Substitutions in a minibinder against a fungal rhodanese domain

The target was a rhodanese domain-containing protein from the leotiomyceta fungi. The site took in a polar loop, the helix that follows it, and neighbouring patches including the C-terminal tail.

Target sequence: MSNYTVASLKRVSAKALSEKILEEQEQAEPSFAVIDVRDVDYIGGHIKGSTNIPCNKIDALMPTLLRKVKDKKTVIFHCALSQQRGPFAALKYLRERDGLLAALGEAPPADQEVLLLERGFTGWQEDYGEDERLTEGFRKEIWR

The starting binder had three helices and 63 residues: ESLIEAFEKGMKDPKFRKKFKEFDKEFRDEAKSKASNLRDLSKYLDENFIPKLREFIRDFNKQ

The two are predicted to dock like this:
Amino acid sequence: MSNYTVASLKRVSAKALSEKILEEQEQAEPSFAVIDVRDVDYIGGHIKGSTNIPCNKIDALMPTLLRKVKDKKTVIFHCALSQQRGPFAALKYLRERDGLLAALGEAPPADQEVLLLERGFTGWQEDYGEDERLTEGFRKEIWR
Amino acid sequence: ESLIEAFEKGMKDPKFRKKFKEFDKEFRDEAKSKASNLRDLSKYLDENFIPKLREFIRDFNKQ
């Protein structure tokens, strides 16, 4: 129903996301999900609690993604830089979510925010890579 | 017609899906072969994904 473009995608800073993670870290079910769409460059760490759906496989993995995030208030996409793969995946999610829910006779969630993490994991790791509350599997040596 | 719309239309066609798998593998292999480190790999992927996908779709539609 809505016209989704790269220009219309809302963004969130690494700082704002880090605060949300820490705020909700004791909750069994966080209100948000982080979707990391890195593919062959998915190495050297990831945001704690994030799910990897490689961008080149997102079409095949869309049912899994939809089930994981259907009840989340906020879904945050990112790749390494959030310049092309991240926006592409977010737009595809928005179109597929609306289409699938319509086919099932359900209204799209009016309130779900879909955001793009500014500067992707490359930006994230500069500030939060070594913080084990926020980043898992960090390998500092590959980011030099 | 947006890139997303063109891609979704193409993915309904089995011939397009087969060629897309080939394109995808070649693009990722090229990125890995040209990059000397993680930052260059990510930069290549994020700078070239959209232009290469547009070119792939255009070439497929010309056949």

All structures and binding effects here were computed, and none is an experimental result. Each step was made on the running best and compared with it.

Step 1 put glutamate in place of Phe49 and tryptophan in place of Ile50, in binder helix 3. Phe49 had rested against the target's Cys55, Arg85 and Phe88, and both residues had contacted its Gln84. The pair was predicted to diminish binding greatly, and no reliable pose emerged. Putting a charge where a ring had nestled was a plausible cause, as was the added bulk beside it.

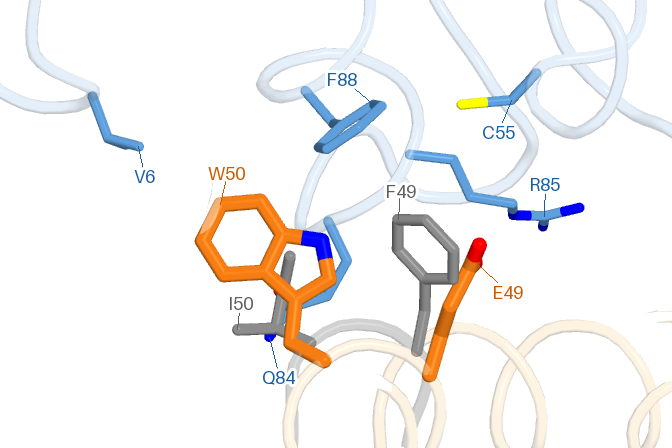
Glutamate 49 and tryptophan 50 (orange, old side chains gray) with target residues including Cys55, Gln84, Arg85 and Phe88 (blue). Each close-up shows one of several predicted models, with close polar atoms joined by dashes; the text follows the consensus of the predictions, so the two can differ.

Step 2 tried proline in place of Arg28, in helix 2, and phenylalanine in place of Leu41, in helix 3. Arg28 had paired with the target's Asp39 and touched Val40 and Asn56, while Leu41 had met its Val40 and Asp41. The variant underperformed badly in silico and could not be placed with confidence. Proline may have disrupted the helix, or the ring may have been too large.

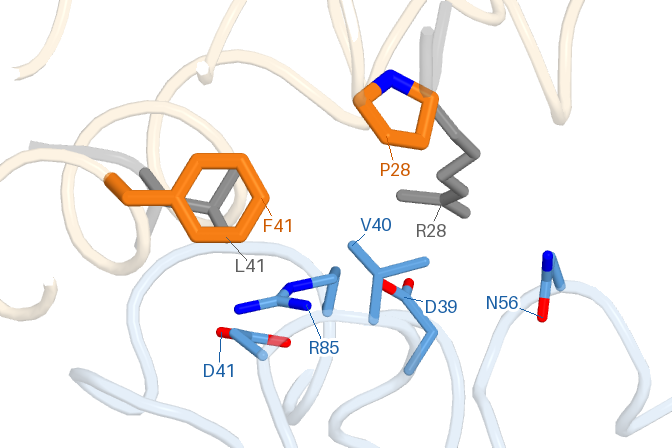
Proline 28 and phenylalanine 41 with the target's Asp39, Val40, Asp41 and Asn56.

Step 3 introduced valine in place of Arg39 and glycine in place of Asp46, both in helix 3. Arg39 had hydrogen-bonded to the target's Trp143 backbone. Asp46 had engaged the target loop at Leu81, Gln83 and Gln84 and formed a salt bridge with Arg85. The modelled interaction got much weaker. Val39 made no lasting contact and Gly46 kept only a backbone bond to Gln84, so either loss could have mattered.

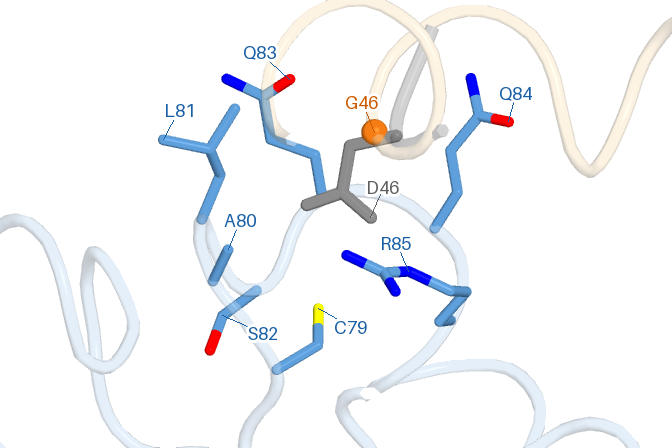
Glycine in place of Asp46 beside the target loop from Cys79 to Arg85.

Step 4 put tryptophan in place of Ser42, which had hydrogen-bonded to the target's Asp41, and valine in place of Asn48, which had only grazed its Gln84. This was predicted to be very harmful, leaving no dependable pose. A tryptophan may not have fitted where serine sat so near the target, though valine was not tested separately.

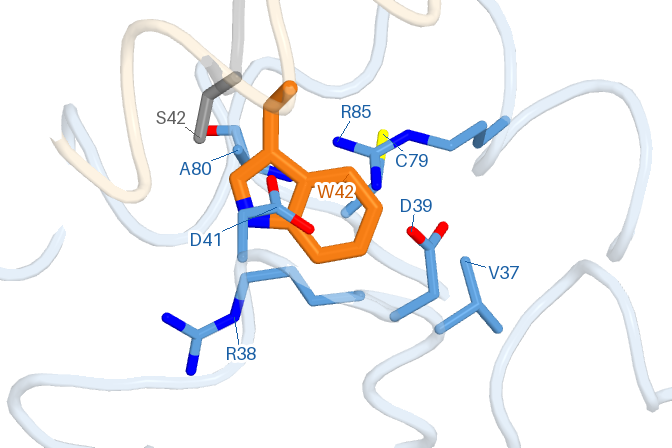
Tryptophan in place of Ser42, overlaid on the earlier pose, with the target's Asp41, Cys79, Ala80 and Arg85.

Step 5 combined tryptophan in place of Glu5, the helix 1 partner of the target's Arg95, with leucine in place of the loop-binding Asp46. Predicted binding diminished sharply, and the pose became uncertain. Both acids were gone, and leucine, though similar to aspartate in shape, could not have supplied its side-chain hydrogen bonds.

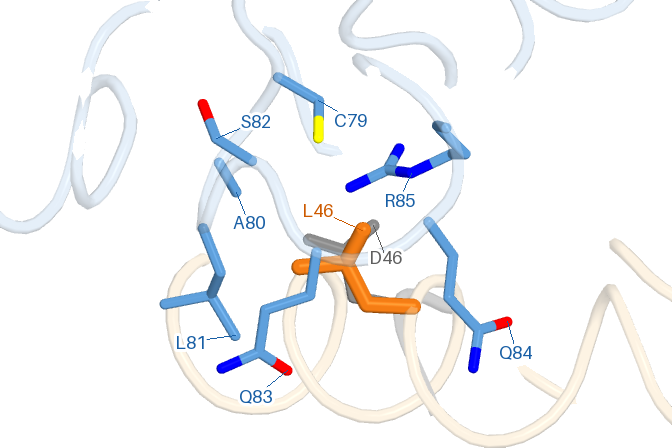
Leucine in place of Asp46, overlaid on the earlier pose, with the target's Cys79 to Arg85.

Step 6 put aspartate in place of Ile50, which had touched the target's Gln84 and bonded to it through the backbone. The variant outperformed in silico and became the running best. Asp50 kept the same contacts. Elsewhere, binder Leu3 reached the target's Phe88, while binder Arg28 lost its salt bridge to Asp39. A small polar residue may have suited the glutamine better, but the contacts did not explain the gain.

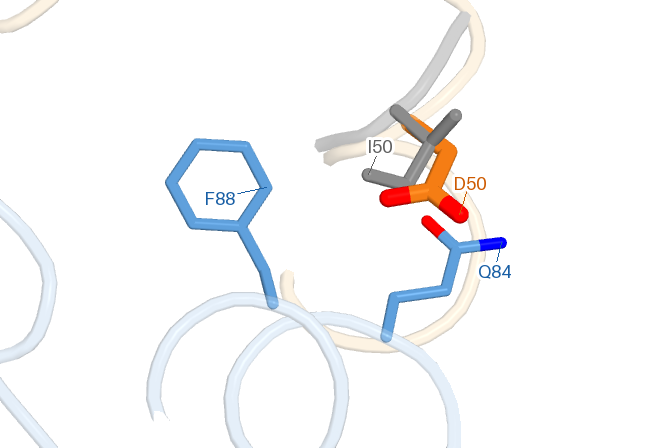
Aspartate in place of Ile50 with the target's Gln84 and Phe88.

Step 7 tried leucine in place of Ile4, in helix 1, and glycine in place of Ser42. Ile4 had lain against the target's Phe88, Lys92 and Arg95, and Ser42 had bonded to its Asp41. The pair was predicted to boost binding and was carried forward. Leu4 also reached the target's Leu91, binder Glu8 gained a salt bridge to Lys92, and Gly42 only brushed the surface. Better nonpolar fit or extra room at 42 could have helped, despite binder Asp46 losing its salt bridge.

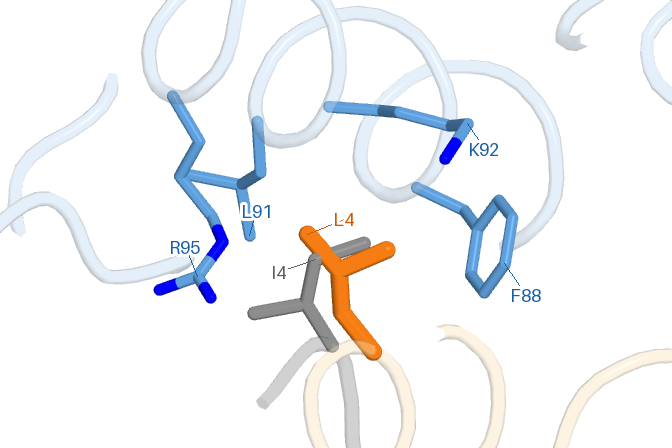
Leucine in place of Ile4 with the target's Phe88, Leu91, Lys92 and Arg95.

Step 8 put threonine in place of Ser2, an N-terminal residue with no stable target contact. It was predicted to be harmless but was not kept. Threonine stayed clear of the target too.

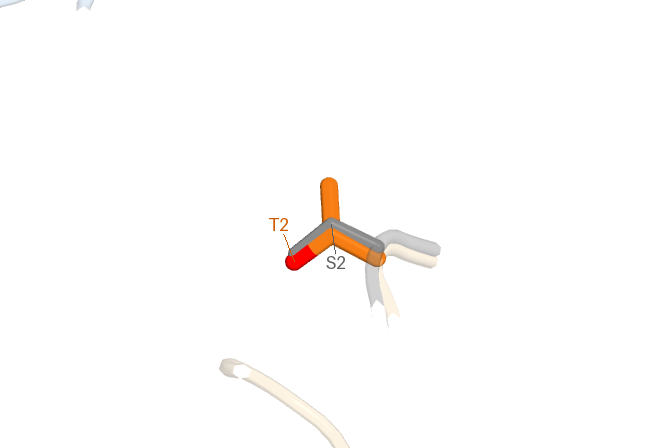
Threonine in place of Ser2, with no target residue near enough to draw.

Step 9 introduced proline in place of Phe49 and asparagine in place of Asp50. Phe49 had touched the target's Cys55, Gln84, Arg85 and Phe88, and Asp50 its Gln84. The modelled interaction got weaker. Asn50 preserved the aspartate's contacts, whereas Pro49 touched only Gln84, making the missing ring, or proline's strain on the helix, the likelier cause.

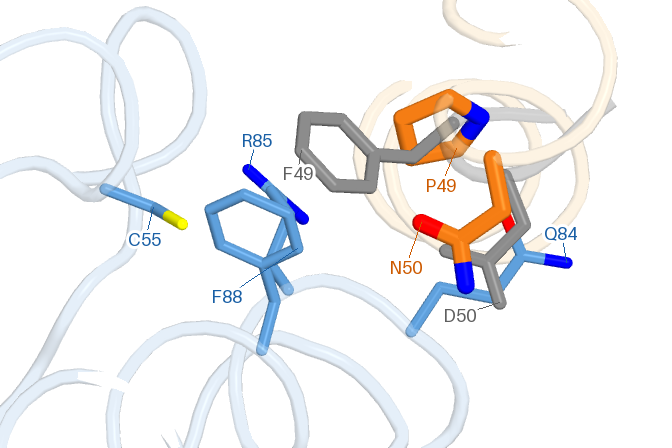
Proline 49 and asparagine 50 with the target's Cys55, Gln84, Arg85 and Phe88.

Step 10 put arginine in place of Lys15 and lysine in place of Asp29, two helix 2 positions off the interface. Predicted binding was essentially unchanged, and the running best stood. Neither new residue engaged the target, which probably explained why even a charge reversal passed unnoticed.

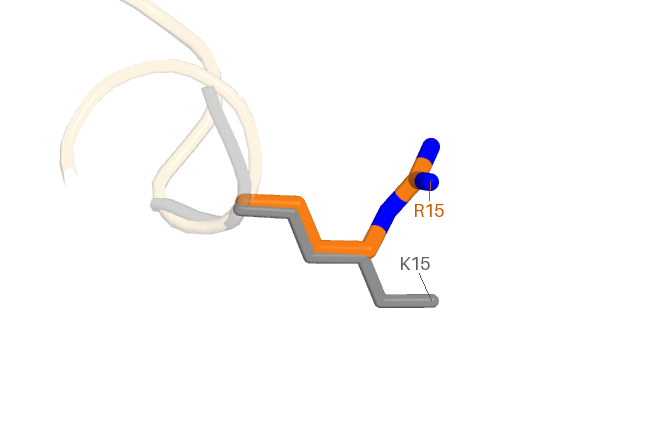
Arginine in place of Lys15, with no target residue near enough to draw.

Step 11 tried glutamine in place of Glu47, in helix 3, whose contact had been a backbone bond to the target's Gln84. The variant performed about equally in silico and was set aside. Gln47 added contact with the target's Leu81 and a hydrogen bond to Gln83, without evident benefit.

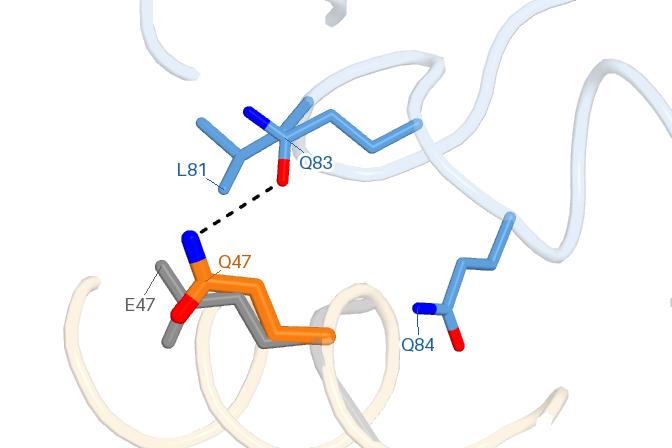
Glutamine in place of Glu47 with the target's Leu81, Gln83 and Gln84.

Step 12 put glutamine in place of Lys43, a helix 3 residue leaning on the target's Leu81. The modelled interaction held level, so lysine stayed. Glutamine made the same contact, suggesting the charge was dispensable, and binder Asp46 regained its salt bridge to no visible advantage.

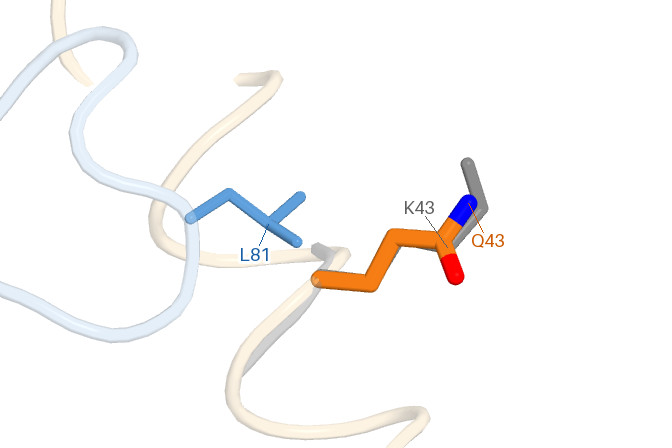
Glutamine in place of Lys43 with the target's Leu81.

Step 13 paired asparagine in place of Glu8, in helix 1, with glutamine in place of Glu47 again. Glu8 had formed salt bridges with the target's Lys92 and Arg95 but sat near its like-charged Glu96, and Glu47 had the backbone bond to Gln84. The modelled interaction got stronger, and both substitutions entered the running best. Asn8 hydrogen-bonded to Lys92, and Gln47 repeated its earlier contacts. Since Gln47 alone had been neutral, Asn8 probably made the difference, alone or with it, perhaps by relieving repulsion from Glu96.

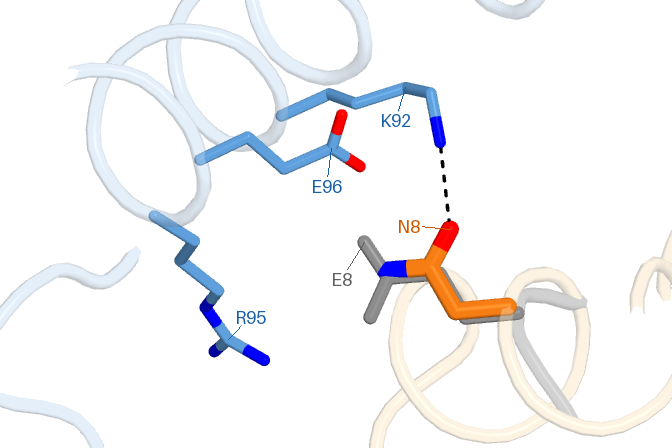
Asparagine in place of Glu8 with the target's Lys92, Arg95 and Glu96.

Step 14 put isoleucine in place of Leu38, which sat in helix 3 against the target's Asp41, Ile43, Ile142 and Trp143, with a backbone bond to Ile142. The swap was predicted to be harmless, and was not adopted. Isoleucine reproduced those contacts, so this largely nonpolar patch seemed to accept either shape.

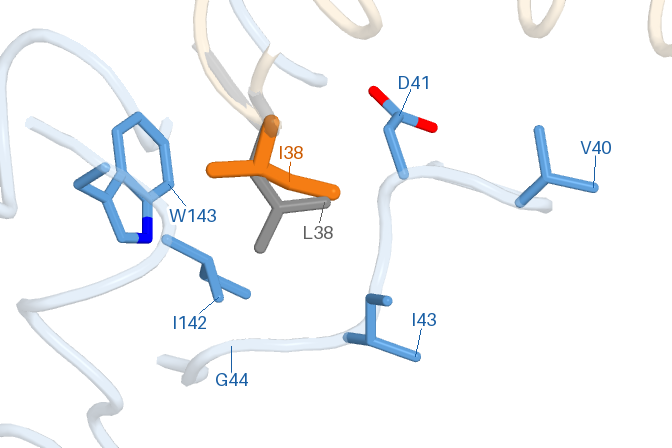
Isoleucine in place of Leu38 with the target's Asp41, Ile43, Ile142 and Trp143.

Step 15 repeated isoleucine in place of Leu38 and added serine in place of Asp24, which had hydrogen-bonded from helix 2 to the target's Asn56. The variant tied with the running best in silico and did not replace it. Ser24 scarcely reached Asn56, while binder Phe20 now touched it, and Ile38 lost the backbone bond. Neither bond appeared essential.

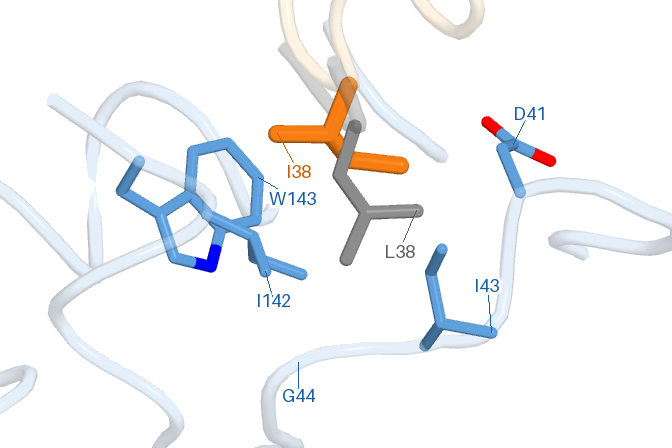
Isoleucine in place of Leu38 with the target's Ile43, Ile142 and Trp143.

Step 16 tried arginine in place of Lys32, which lay against the target's Val40 from helix 2. Predicted binding hardly moved, and lysine was retained. Arginine touched the same valine, presumably because either long side chain could.

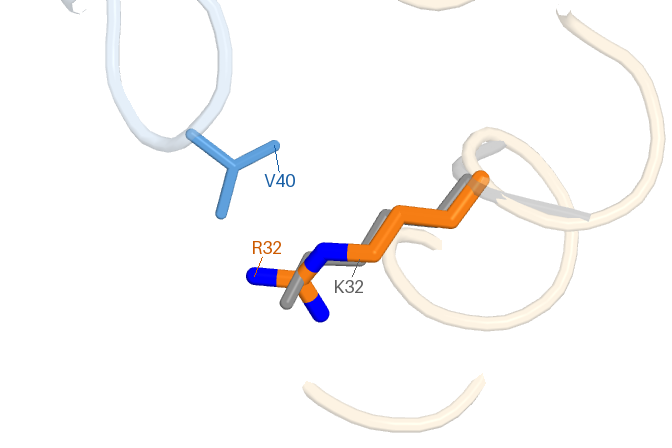
Arginine in place of Lys32 with the target's Val40.

Step 17 combined isoleucine in place of Leu38, at the Ile142 patch, with tyrosine in place of Asp46, which by then hydrogen-bonded to the target backbone from Leu81 through Arg85. The variant underperformed severely in silico. The binder took a different pose, with Ile38 off the target and Tyr46 against the target's Leu66, Arg67, Lys70 and Leu100. Isoleucine alone had been tolerated, which implicated tyrosine. The loop likely cradled a small carboxylate with its backbone amides and could not hold a large ring.

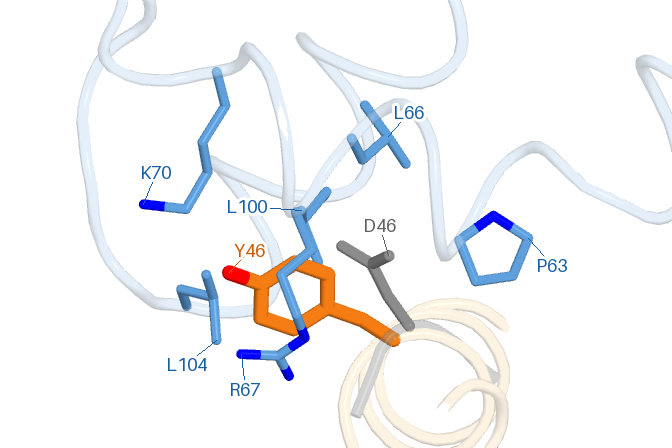
Tyrosine in place of Asp46, with the old binder overlaid on the new pose, near the target's Leu66, Arg67, Lys70 and Leu100.

Step 18 put aspartate in place of Glu5, salt-bridged to the target's Arg95, and asparagine in place of Asp50, beside its Gln84. The pair was predicted to be neutral and was not kept. Both sets of contacts survived, suggesting that position 50 needed no charge and that proline had caused the loss in step 9.

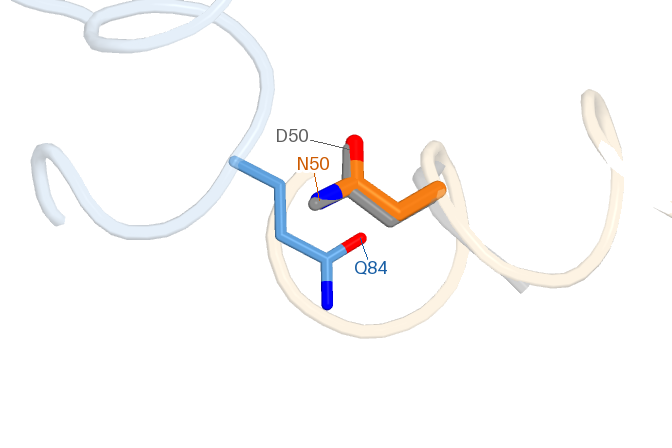
Asparagine in place of Asp50 with the target's Gln84.

Step 19 tried isoleucine in place of Leu3, which touched the target's Phe88, and glutamine in place of Asn37, a loop residue against its Arg144. This was predicted to be harmful, and the running best stood. Ile3 lost Phe88, Gln37 only skimmed Arg144, and binder residues 38, 47 and 48 lost hydrogen bonds. Either substitution may have shifted the binder's seating.

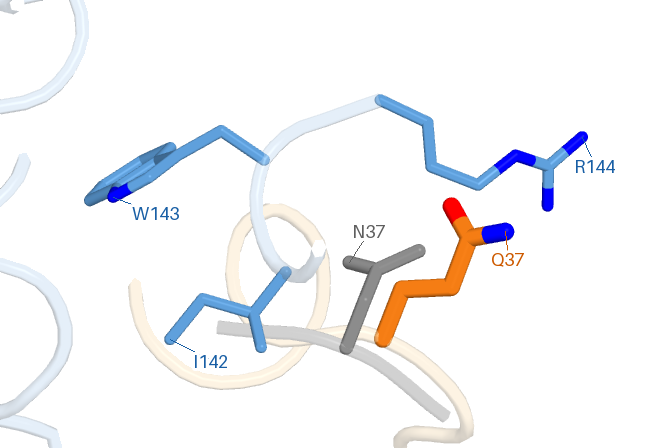
Glutamine in place of Asn37 with the target's Ile142, Trp143 and Arg144.

The best design overall came from step 13 and carried Leu4, Asn8, Gly42, Gln47 and Asp50. It far outperformed the start in silico, with a confidently modelled interface.

Final sequence: ESLLEAFNKGMKDPKFRKKFKEFDKEFRDEAKSKASNLRDLGKYLDQNFDPKLREFIRDFNKQ

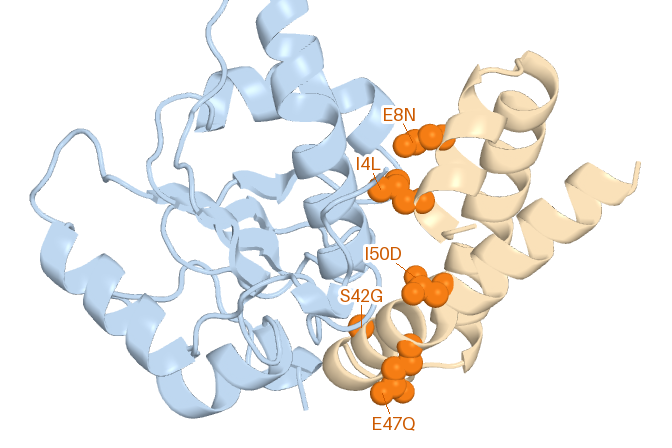
The final complex, target pale blue and binder pale orange, with side chains that differ from the start as orange spheres.

For this target, the predictions favored a small acid at binder position 46, bonded to the target's Leu81 to Arg85 backbone, and a phenylalanine at 49 against the target's Cys55, Arg85 and Phe88. Around the target's Phe88 they favored nonpolar binder residues: Leu3 and Leu4, with the untested Phe7 and Leu53 alongside. The target's Ile142 and Trp143 patch accepted leucine or isoleucine at binder position 38.

Elsewhere on the binder, the preferred choices were a small polar residue at 50, a tiny one at 42, an acid at 5 facing the target's Arg95, and a neutral amide at 8 near its Glu96. Positions 2, 15, 24, 29, 32 and 43 tolerated the substitutions tried. The predictions argued against replacing Asp46 or Phe49, putting proline in the contacting helices, and adding large rings at 41, 42 or 50, although most of those warnings rested on paired substitutions.